A glycine, with no side chain to shield its backbone, lies in a strand of the PqqD family protein from Lysobacter daejeonensis. That strand and the helices beside it form the site addressed here by a 119-residue nanobody. All structures are computed, and every effect on binding is a call made from a model of the interface, never a measurement.

Target: MASNAHLSPDVRMQVTGTESVLLDLRSERYFGLNAVGTRVWQLLTANPSLQAAHQAVLQEYEVGADQLAQDMLTLVAQLAEAGLLTLDA

Starting nanobody: QVQLQESGGGLVQAGGSLRLSCAASGSTLHSIDMGWYRQAPGKLRELVAAITDHGETRYADSVKGRFTISRDNAKNTVYLQMNSLKAEDTAVYYCNANRYFVFAFEMYWGQGTQVTVSS

Predicted complex (target, then binder):
């Protein structure tokens, strides 16, 4: 499992309330993030550690630790497949 | 990847009707919600109508009772039947599709089709 996620420098984010829209300038594809997804992206901007982002979201939201970890890994895998971030081995 | 192609726009007199179509093509088309947005000059793009892959619909208050969204999943096509058109309905109409992930979704947009309602 990768421990770090590196956000693409070609992605632009516009935050609206607690949610956001991402534009990938390379592919011209648009993505939306809900509140949790937006927070994960912002945390990874400051620190690429998935473990640190997981702990930060647990402190900020009332969510189960195991379910959040599974959902974050799913999110990050899907964003990586779309080319919006890269994962360390 | 999803590509969207709109058709059916044009010029129509107030009180008239138009039917917009949007054909979706590409790879993974399951679990895609589709809809129509519009943008008039000098205004923000606004939702007009949306329909889930299960057929649940939602409408802007300004079009309720006059517009009907429907979809044909066999053709991957959504339709917007626009009746009792008013000058205020003049705009570029954009087809939209959203493919949902956990915490995220990808948005797809068509190129837009002009609808002009004359008095």
């Amino acid at each position: 499992m990768a421990s770090n996620a590196h956000l693409s420098p070609d992605v632009r984010m516009q935050v609206t309330g607690t949610e956001s829209v991402l534009l990938d300038l390379r592919s011209e594809r648009y993505f939306g993030l809900n509140a949790v997804g937006t927070r994960v992206w912002q945390l990874l901007t400051a620190n690429p550690s998935l473990q640190a982002a997981h702990q930060a979201v647990l402190q900020e939201y009332e969510v189960g630790a195991d379910q959040l970890a599974q959902d974050m890994l799913t999110l990050v895998a899907q964003l990586a497949e779309a080319g919006l971030l890269t994962l360390d081995a | 990847q999803v590509q969207l192609q709109e058709s059916g726009g044009g010029l129509v007199q107030a009180g008239g009707s138009l039917r917009l179509s949007c054909a979706a093509s590409g790879s993974t088309l399951h679990s895609i919600d589709m809809g129509w947005y519009r943008q008039a000059p000098g205004k923000l793009r606004e939702l007009v109508a949306a329909i889930t892959d299960h057929g649940e619909t939602r409408y802007a208050d300004s079009v309720k009772g006059r517009f009907t969204i429907s979809r044909d999943n066999a053709k991957n096509t959504v339709y917007l039947q626009m009746n009792s058109l008013k000058a205020e309905d003049t705009a570029v109409y954009y087809c939209n599709a959203n493919r949902y992930f956990v915490f995220a979704f990808e948005m797809y947009w068509g190129q837009g089709t002009q609808v002009t309602v004359s008095s």

Numbering runs sequentially along each chain, without antibody conventions. The nanobody's CDR3 loop lies along the target strand from R29 to L33, which holds that glycine, G32, and reaches the helix bearing D71, L75 and Q78. Each round alters the baseline, the best design so far. Changed positions always belong to the binder.

Round 1 changes F to R at position 101 and V to I at position 102. In CDR3, F101 rests against the target's Q78 and V102 against its D71. Do these changes make the association less stable?

Result: Yes, it is predicted to be far less stable. The model finds no reliable placement for the binder. Replacing a nonpolar ring with a charge may be costly, but the two changes cannot be separated here.

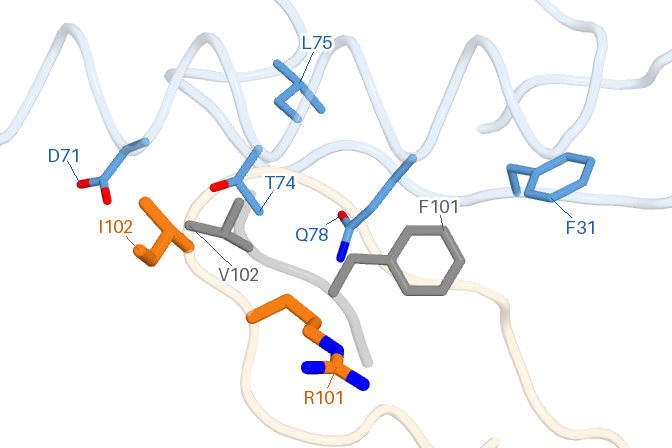
F to R at 101 and V to I at 102 near target D71 and Q78, with old side chains gray, new ones orange and target residues blue. Only one of the repeated predictions is pictured each time, with dashes for its possible hydrogen bonds; some don't hold up in repeat predictions, and the text doesn't count them.

Round 2 changes F to L at position 103. F103 forms a backbone hydrogen bond with the target's N34 and nestles among N34, V36, G37, L68, D71 and L75. How well does the binder bind afterward?

Result: It is expected to bind about as well as before, and the baseline stands. Leucine keeps all these contacts except L68, suggesting that the pocket accepts a hydrophobic side chain without a ring.

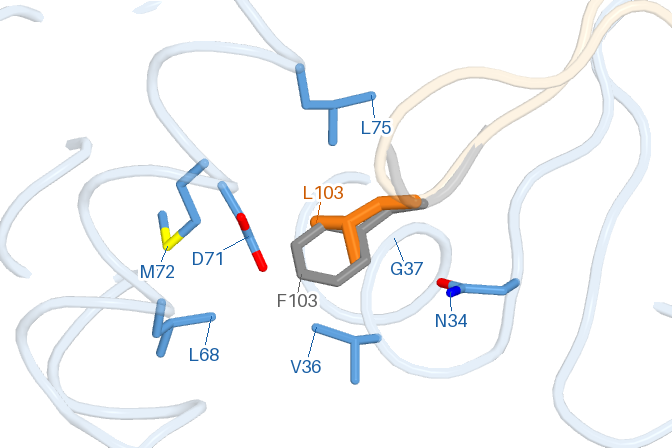
F to L at 103 among target N34, V36, L68 and L75.

Round 3 changes F to H at position 101, where the phenyl ring meets the target's Q78. Does this render the binder less effective?

Result: Yes, it is predicted to be far less effective. No dependable binding arrangement emerges. Histidine is aromatic but smaller and more polar, so this position probably needs a nonpolar ring.

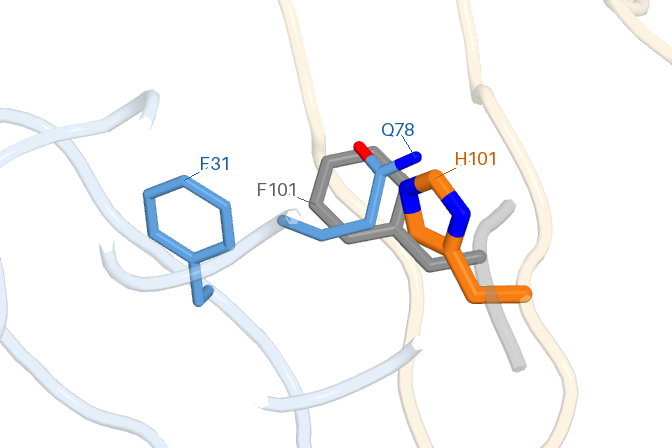
F to H at 101 beside target F31 and Q78.

Round 4 changes F to K at position 105. F105 lies against the target's G32, and their backbones share a hydrogen bond. What is the impact on binding strength?

Result: Predicted strength increases, and K105 enters the baseline. The contacts are unchanged and do not explain the gain. Perhaps the backbone does the binding while the side chain faces water, which suits lysine.

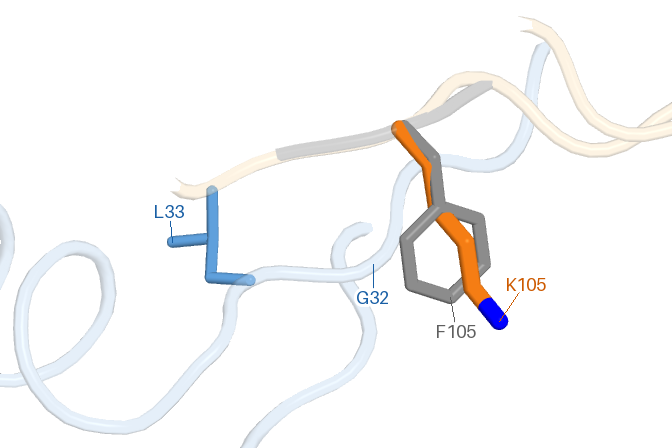
F to K at 105 beside target G32 and L33.

Round 5 changes F to P at position 101 and F to L at position 103. F101 now touches the target's F31 and Q78, while F103 fills the pocket between V36 and L75. Does this pair destabilize the association?

Result: Yes, computed stability falls sharply. The binder's position becomes uncertain. Leucine was tolerated in round 2, so proline, which removes the aromatic ring and constrains the backbone, is the likelier cause.

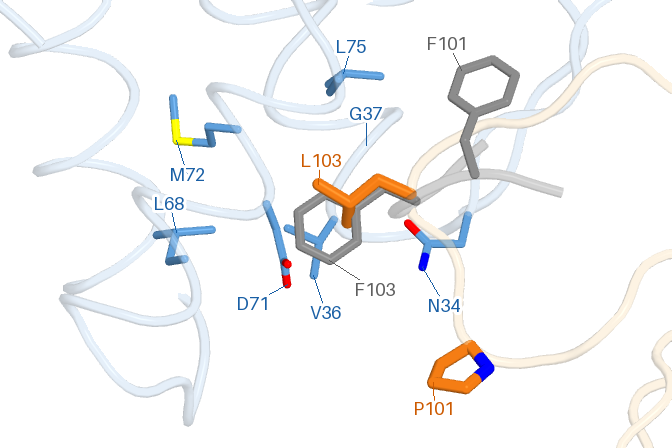
F to P at 101 and F to L at 103, with target N34, V36 and L75.

Round 6 changes V to Q at position 102 and E to V at position 106. V102 touches the target's D71, while E106 forms a salt bridge with its R29 and leans on F31. How well does this variant bind?

Result: It is expected to bind far less well. The model cannot place it with any certainty. Valine cannot form the salt bridge, a plausible cost, though glutamine may also contribute.

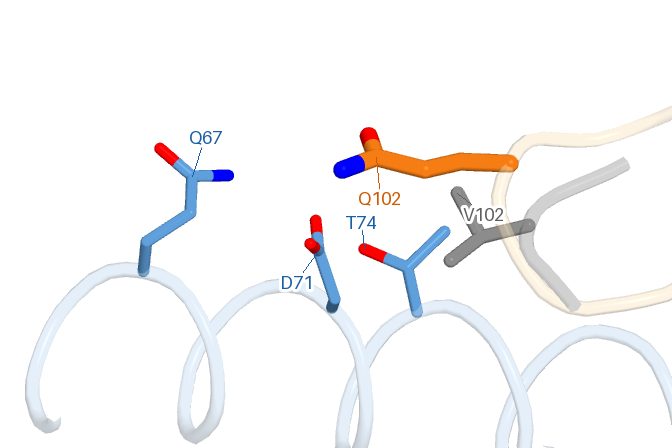
V to Q at 102, laid onto the baseline's pose near target Q67, D71 and T74.

Round 7 changes V to I at position 102 and K to L at position 105. V102 sits against the target's D71, and K105 pairs with its G32. Is the binder rendered less effective?

Result: Yes, it is modelled as less effective. I102 adds contact with the target's T74 and L75 and a backbone hydrogen bond to Q78, while L105 keeps the G32 pairing. These contacts do not explain the decline. A greasy side chain at 105 may be unfavorable, as round 4 suggests, but neither change is isolated.

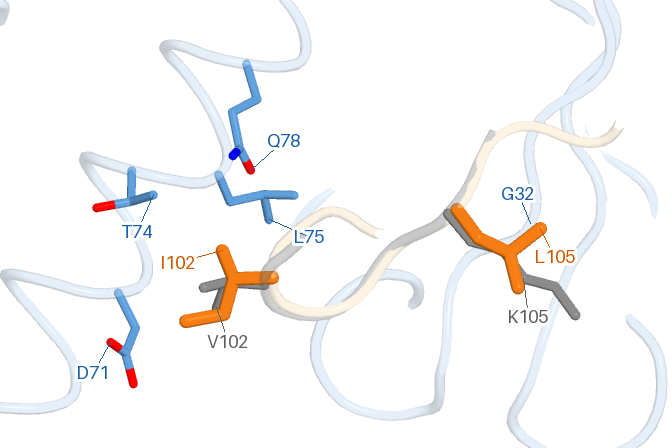
V to I at 102 and K to L at 105, with target G32, D71, T74 and Q78.

Round 8 changes D to S at position 53, a CDR2 residue with no lasting target contact. What happens to binding strength?

Result: Predicted strength is essentially unaffected, and the baseline stays. Serine also makes no stable contact, so the lost charge probably matters little.

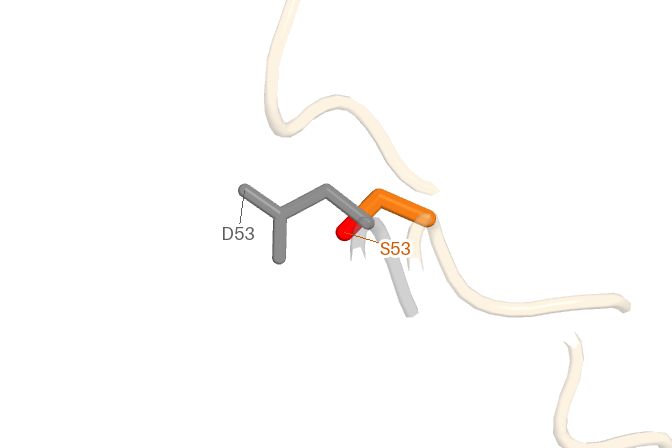
D to S at 53, with no target residue near enough to draw.

Round 9 changes F to L at position 103 and M to I at position 107. F103 occupies the pocket by the target's N34. M107 touches the target's V21, Y30 and F31 and bonds backbone to backbone with Y30. Does the association become less stable?

Result: No, it is predicted to be far more stable, and both changes join the baseline. L103 gives up L68 and I107 gives up V21, while both keep their backbone bonds. Isoleucine favors an extended backbone and may steady the pairing with Y30. Leucine alone was neutral on an earlier baseline, which points to isoleucine or the combination, though isoleucine is never tested alone.

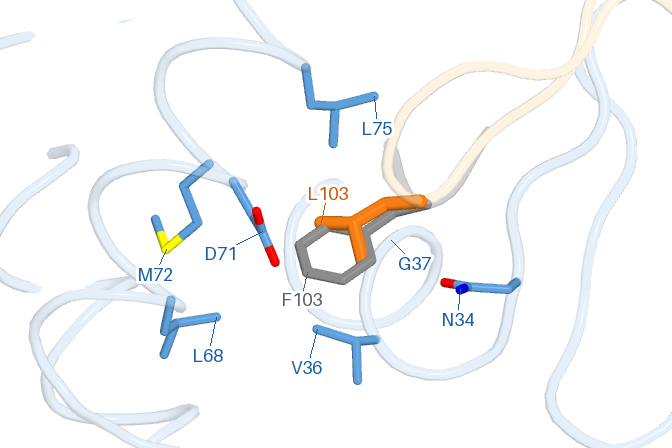
F to L at 103 among target V36, G37, M72 and L75.

Round 10 changes R to E at position 99 and V to P at position 102. R99, in CDR3, has no persistent target contact, and V102 now touches the target's D71 and T74. How well does the binder bind after this?

Result: It is expected to bind better, and both changes are carried forward. E99 makes no steady contact, and P102 keeps valine's partners. F101 gains the target's L75, and L103 trades side contact with N34 for M72, while binder Q1 loses a hydrogen bond to target R29. Proline may stiffen the loop helpfully, or the charge reversal may suit the surroundings.

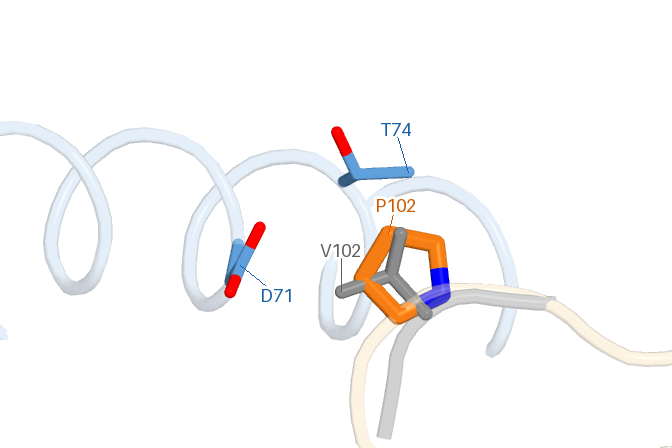
V to P at 102 against target D71 and T74.

Round 11 changes T to S at position 28, a CDR1 residue with no regular hold on the target. Does this make the binder less effective?

Result: No, it is predicted to be about equally effective and is not adopted. Serine likewise stays unengaged, so the missing methyl group probably has no interface role.

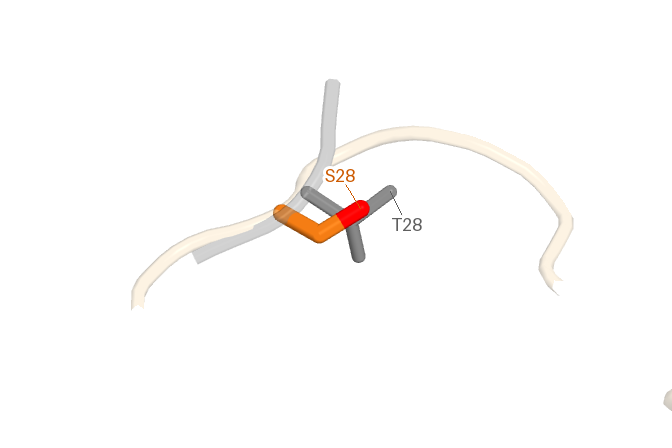
T to S at 28, with no target residue within drawing range.

Round 12 changes P to V at position 102 and A to M at position 104. P102 meets the target's D71 and T74, while A104 only grazes its G32, L33 and L75. What is the effect on binding strength?

Result: Computed strength is about the same, so the baseline holds. M104 reaches the target's F31, L75, Q78 and L79, and V102 adds a backbone hydrogen bond to Q78. However, F101 loses F31 and L75, so methionine may simply take over surface that the ring already covered.

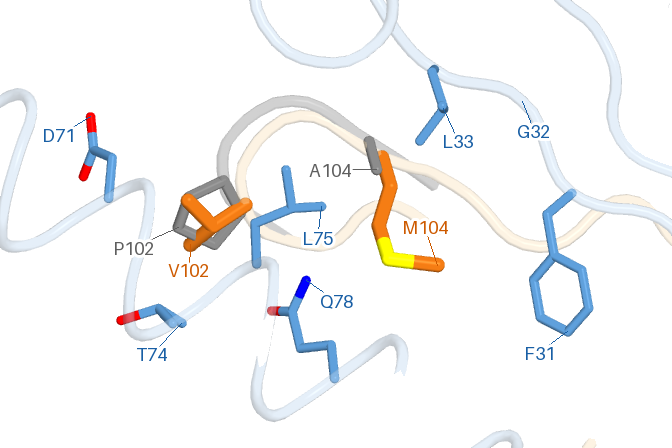
P to V at 102 and A to M at 104, with target F31, D71, L75 and Q78.

Round 13 changes F to R at position 101, whose ring spans the target's F31, L75 and Q78. Does this destabilize the association?

Result: Yes, it is predicted to be less stable. Arginine retains only Q78, and L103 loses the target's G37. A charged side chain seems poorly suited to covering the hydrophobic patch at F31 and L75.

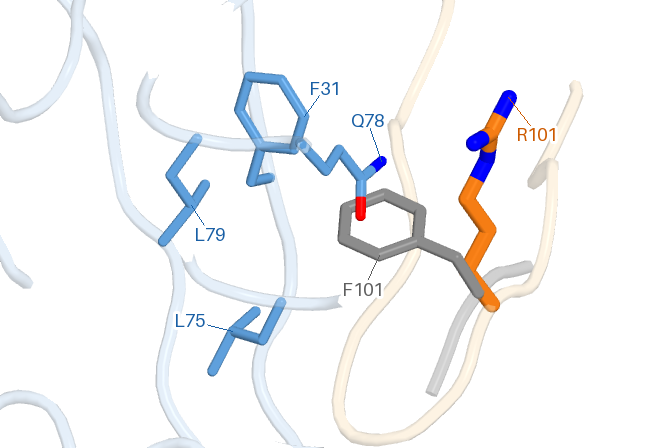
F to R at 101 near target F31, L75, Q78 and L79.

Round 14 changes L to F at position 29 and P to L at position 102. Binder L29, in CDR1, has no consistent target contact, while P102 rests on the target's D71 and T74. How well does this design bind?

Result: It is expected to bind far less well. Binder F29 makes no steady contact, and L102 keeps proline's partners. F101 loses the target's L75 and L103 loses M72, although L103 regains N34 and I107 regains V21. Leucine may unsettle CDR3, but an indirect effect from CDR1 remains possible.

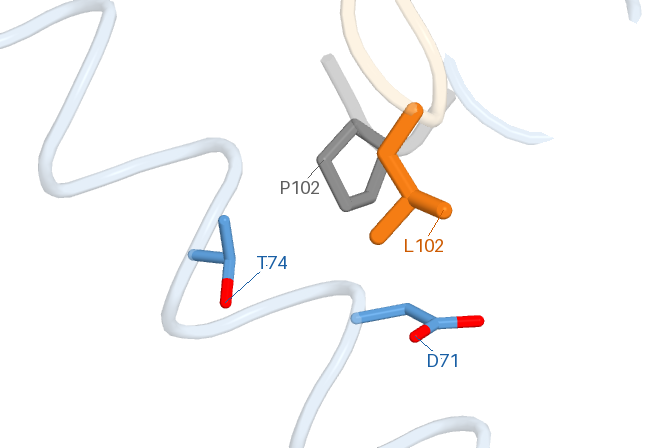
P to L at 102 against target D71 and T74.

Round 15 changes P to R at position 102 and K to G at position 105. P102 contacts the target's D71 and T74, and K105 lies along its G32. Is the binder less effective as a result?

Result: Yes, it is modelled as far less effective. R102 gains a salt bridge with the target's D71 and a backbone hydrogen bond to N34, while G105 keeps only the backbone bond to G32. The binder shifts, and F101 leaves the target's F31 and L75. Both changes add flexibility, which may outweigh the new bonds.

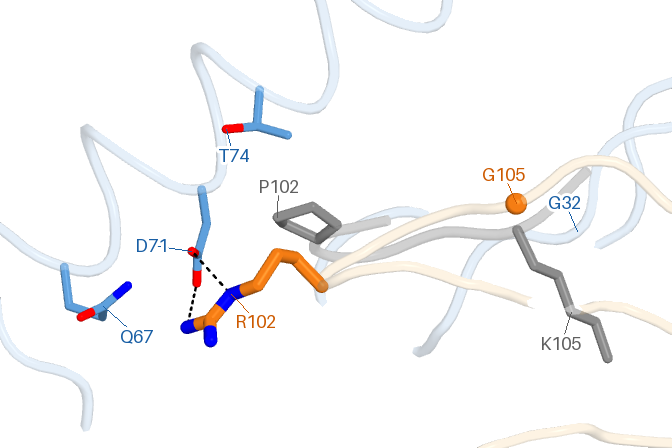
P to R at 102 and K to G at 105, with target G32, Q67, D71 and T74.

Round 16 changes S to G at position 31, a CDR1 residue without sustained target contact. How does binding strength respond?

Result: Predicted strength is about unchanged, and the baseline remains. Glycine makes no steady contact either, consistent with a position outside the interface.

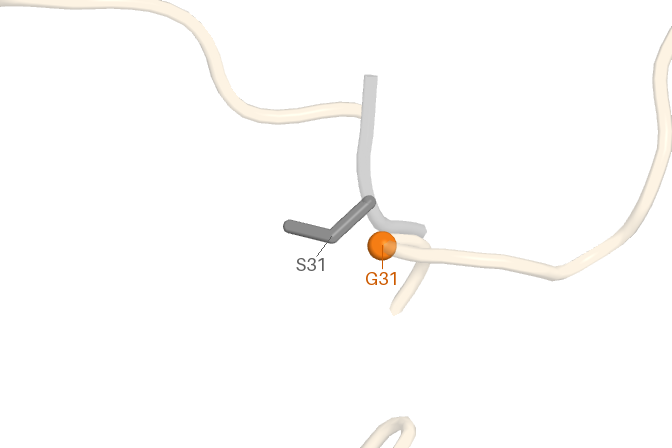
S to G at 31, with no target residue close enough to show.

Round 17 changes F to Y at position 101 and L to I at position 103. F101 covers the target's F31, L75 and Q78. L103 bonds to the target's N34 backbone and touches V36, G37, D71, M72 and L75. Does the association become less stable?

Result: Yes, its computed stability drops. Y101 keeps only Q78, and I103 exchanges M72 for side contact with N34, while binder W109 picks up target Y30. The added hydroxyl may suit the hydrophobic patch poorly, or isoleucine's branching may fit the pocket less well.

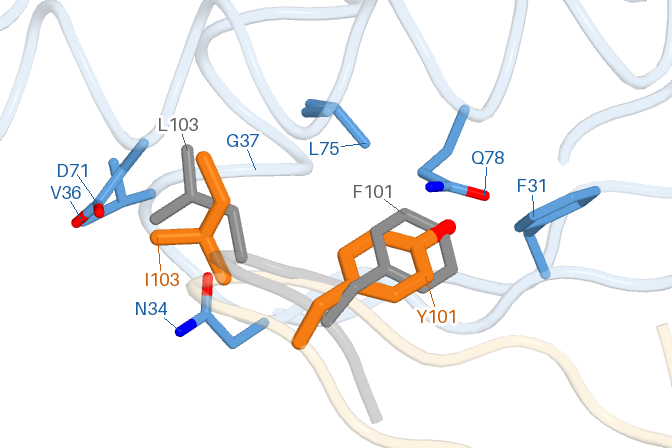
F to Y at 101 and L to I at 103, with target F31, N34, V36, L75 and Q78.

The best design overall comes from round 10. It carries E99, P102, L103, K105 and I107, and is predicted to bind far better than the start, with a confidently modelled interface.

Final nanobody: QVQLQESGGGLVQAGGSLRLSCAASGSTLHSIDMGWYRQAPGKLRELVAAITDHGETRYADSVKGRFTISRDNAKNTVYLQMNSLKAEDTAVYYCNANEYFPLAKEIYWGQGTQVTVSS

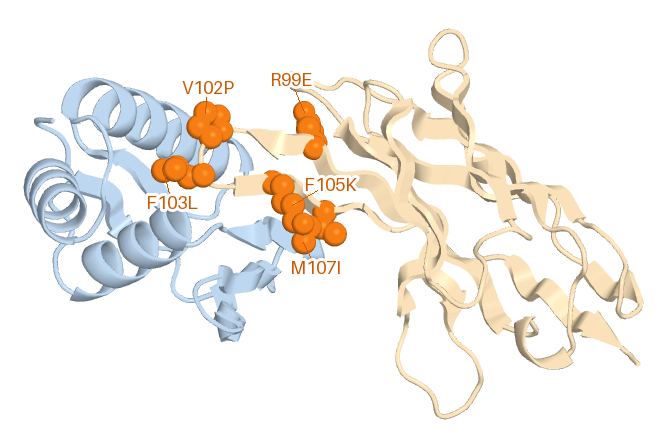
The final complex, with the target pale blue, the binder pale orange and side chains that differ from the start as orange spheres.

For this target, the predictions favor a CDR3 whose backbone pairs with the target's N34, G32 and Y30 through binder positions 103, 105 and 107. They favor phenylalanine at 101 over the target's F31, L75 and Q78, and leucine or phenylalanine at 103 in the pocket by V36 and L75. Lysine is preferred to phenylalanine at 105. The best design also has a compact proline at 102, glutamate at 106 facing the target's R29, and isoleucine at 107, though none is tested in isolation.

The predictions argue most clearly against polar or charged replacements at 101. More tentatively, they disfavor proline there, longer side chains at 102, leucine or glycine at 105, and losing the salt bridge at 106. Small changes at 28, 31 and 53 offer no predicted gain, and added contacts may bring none if F101 is displaced.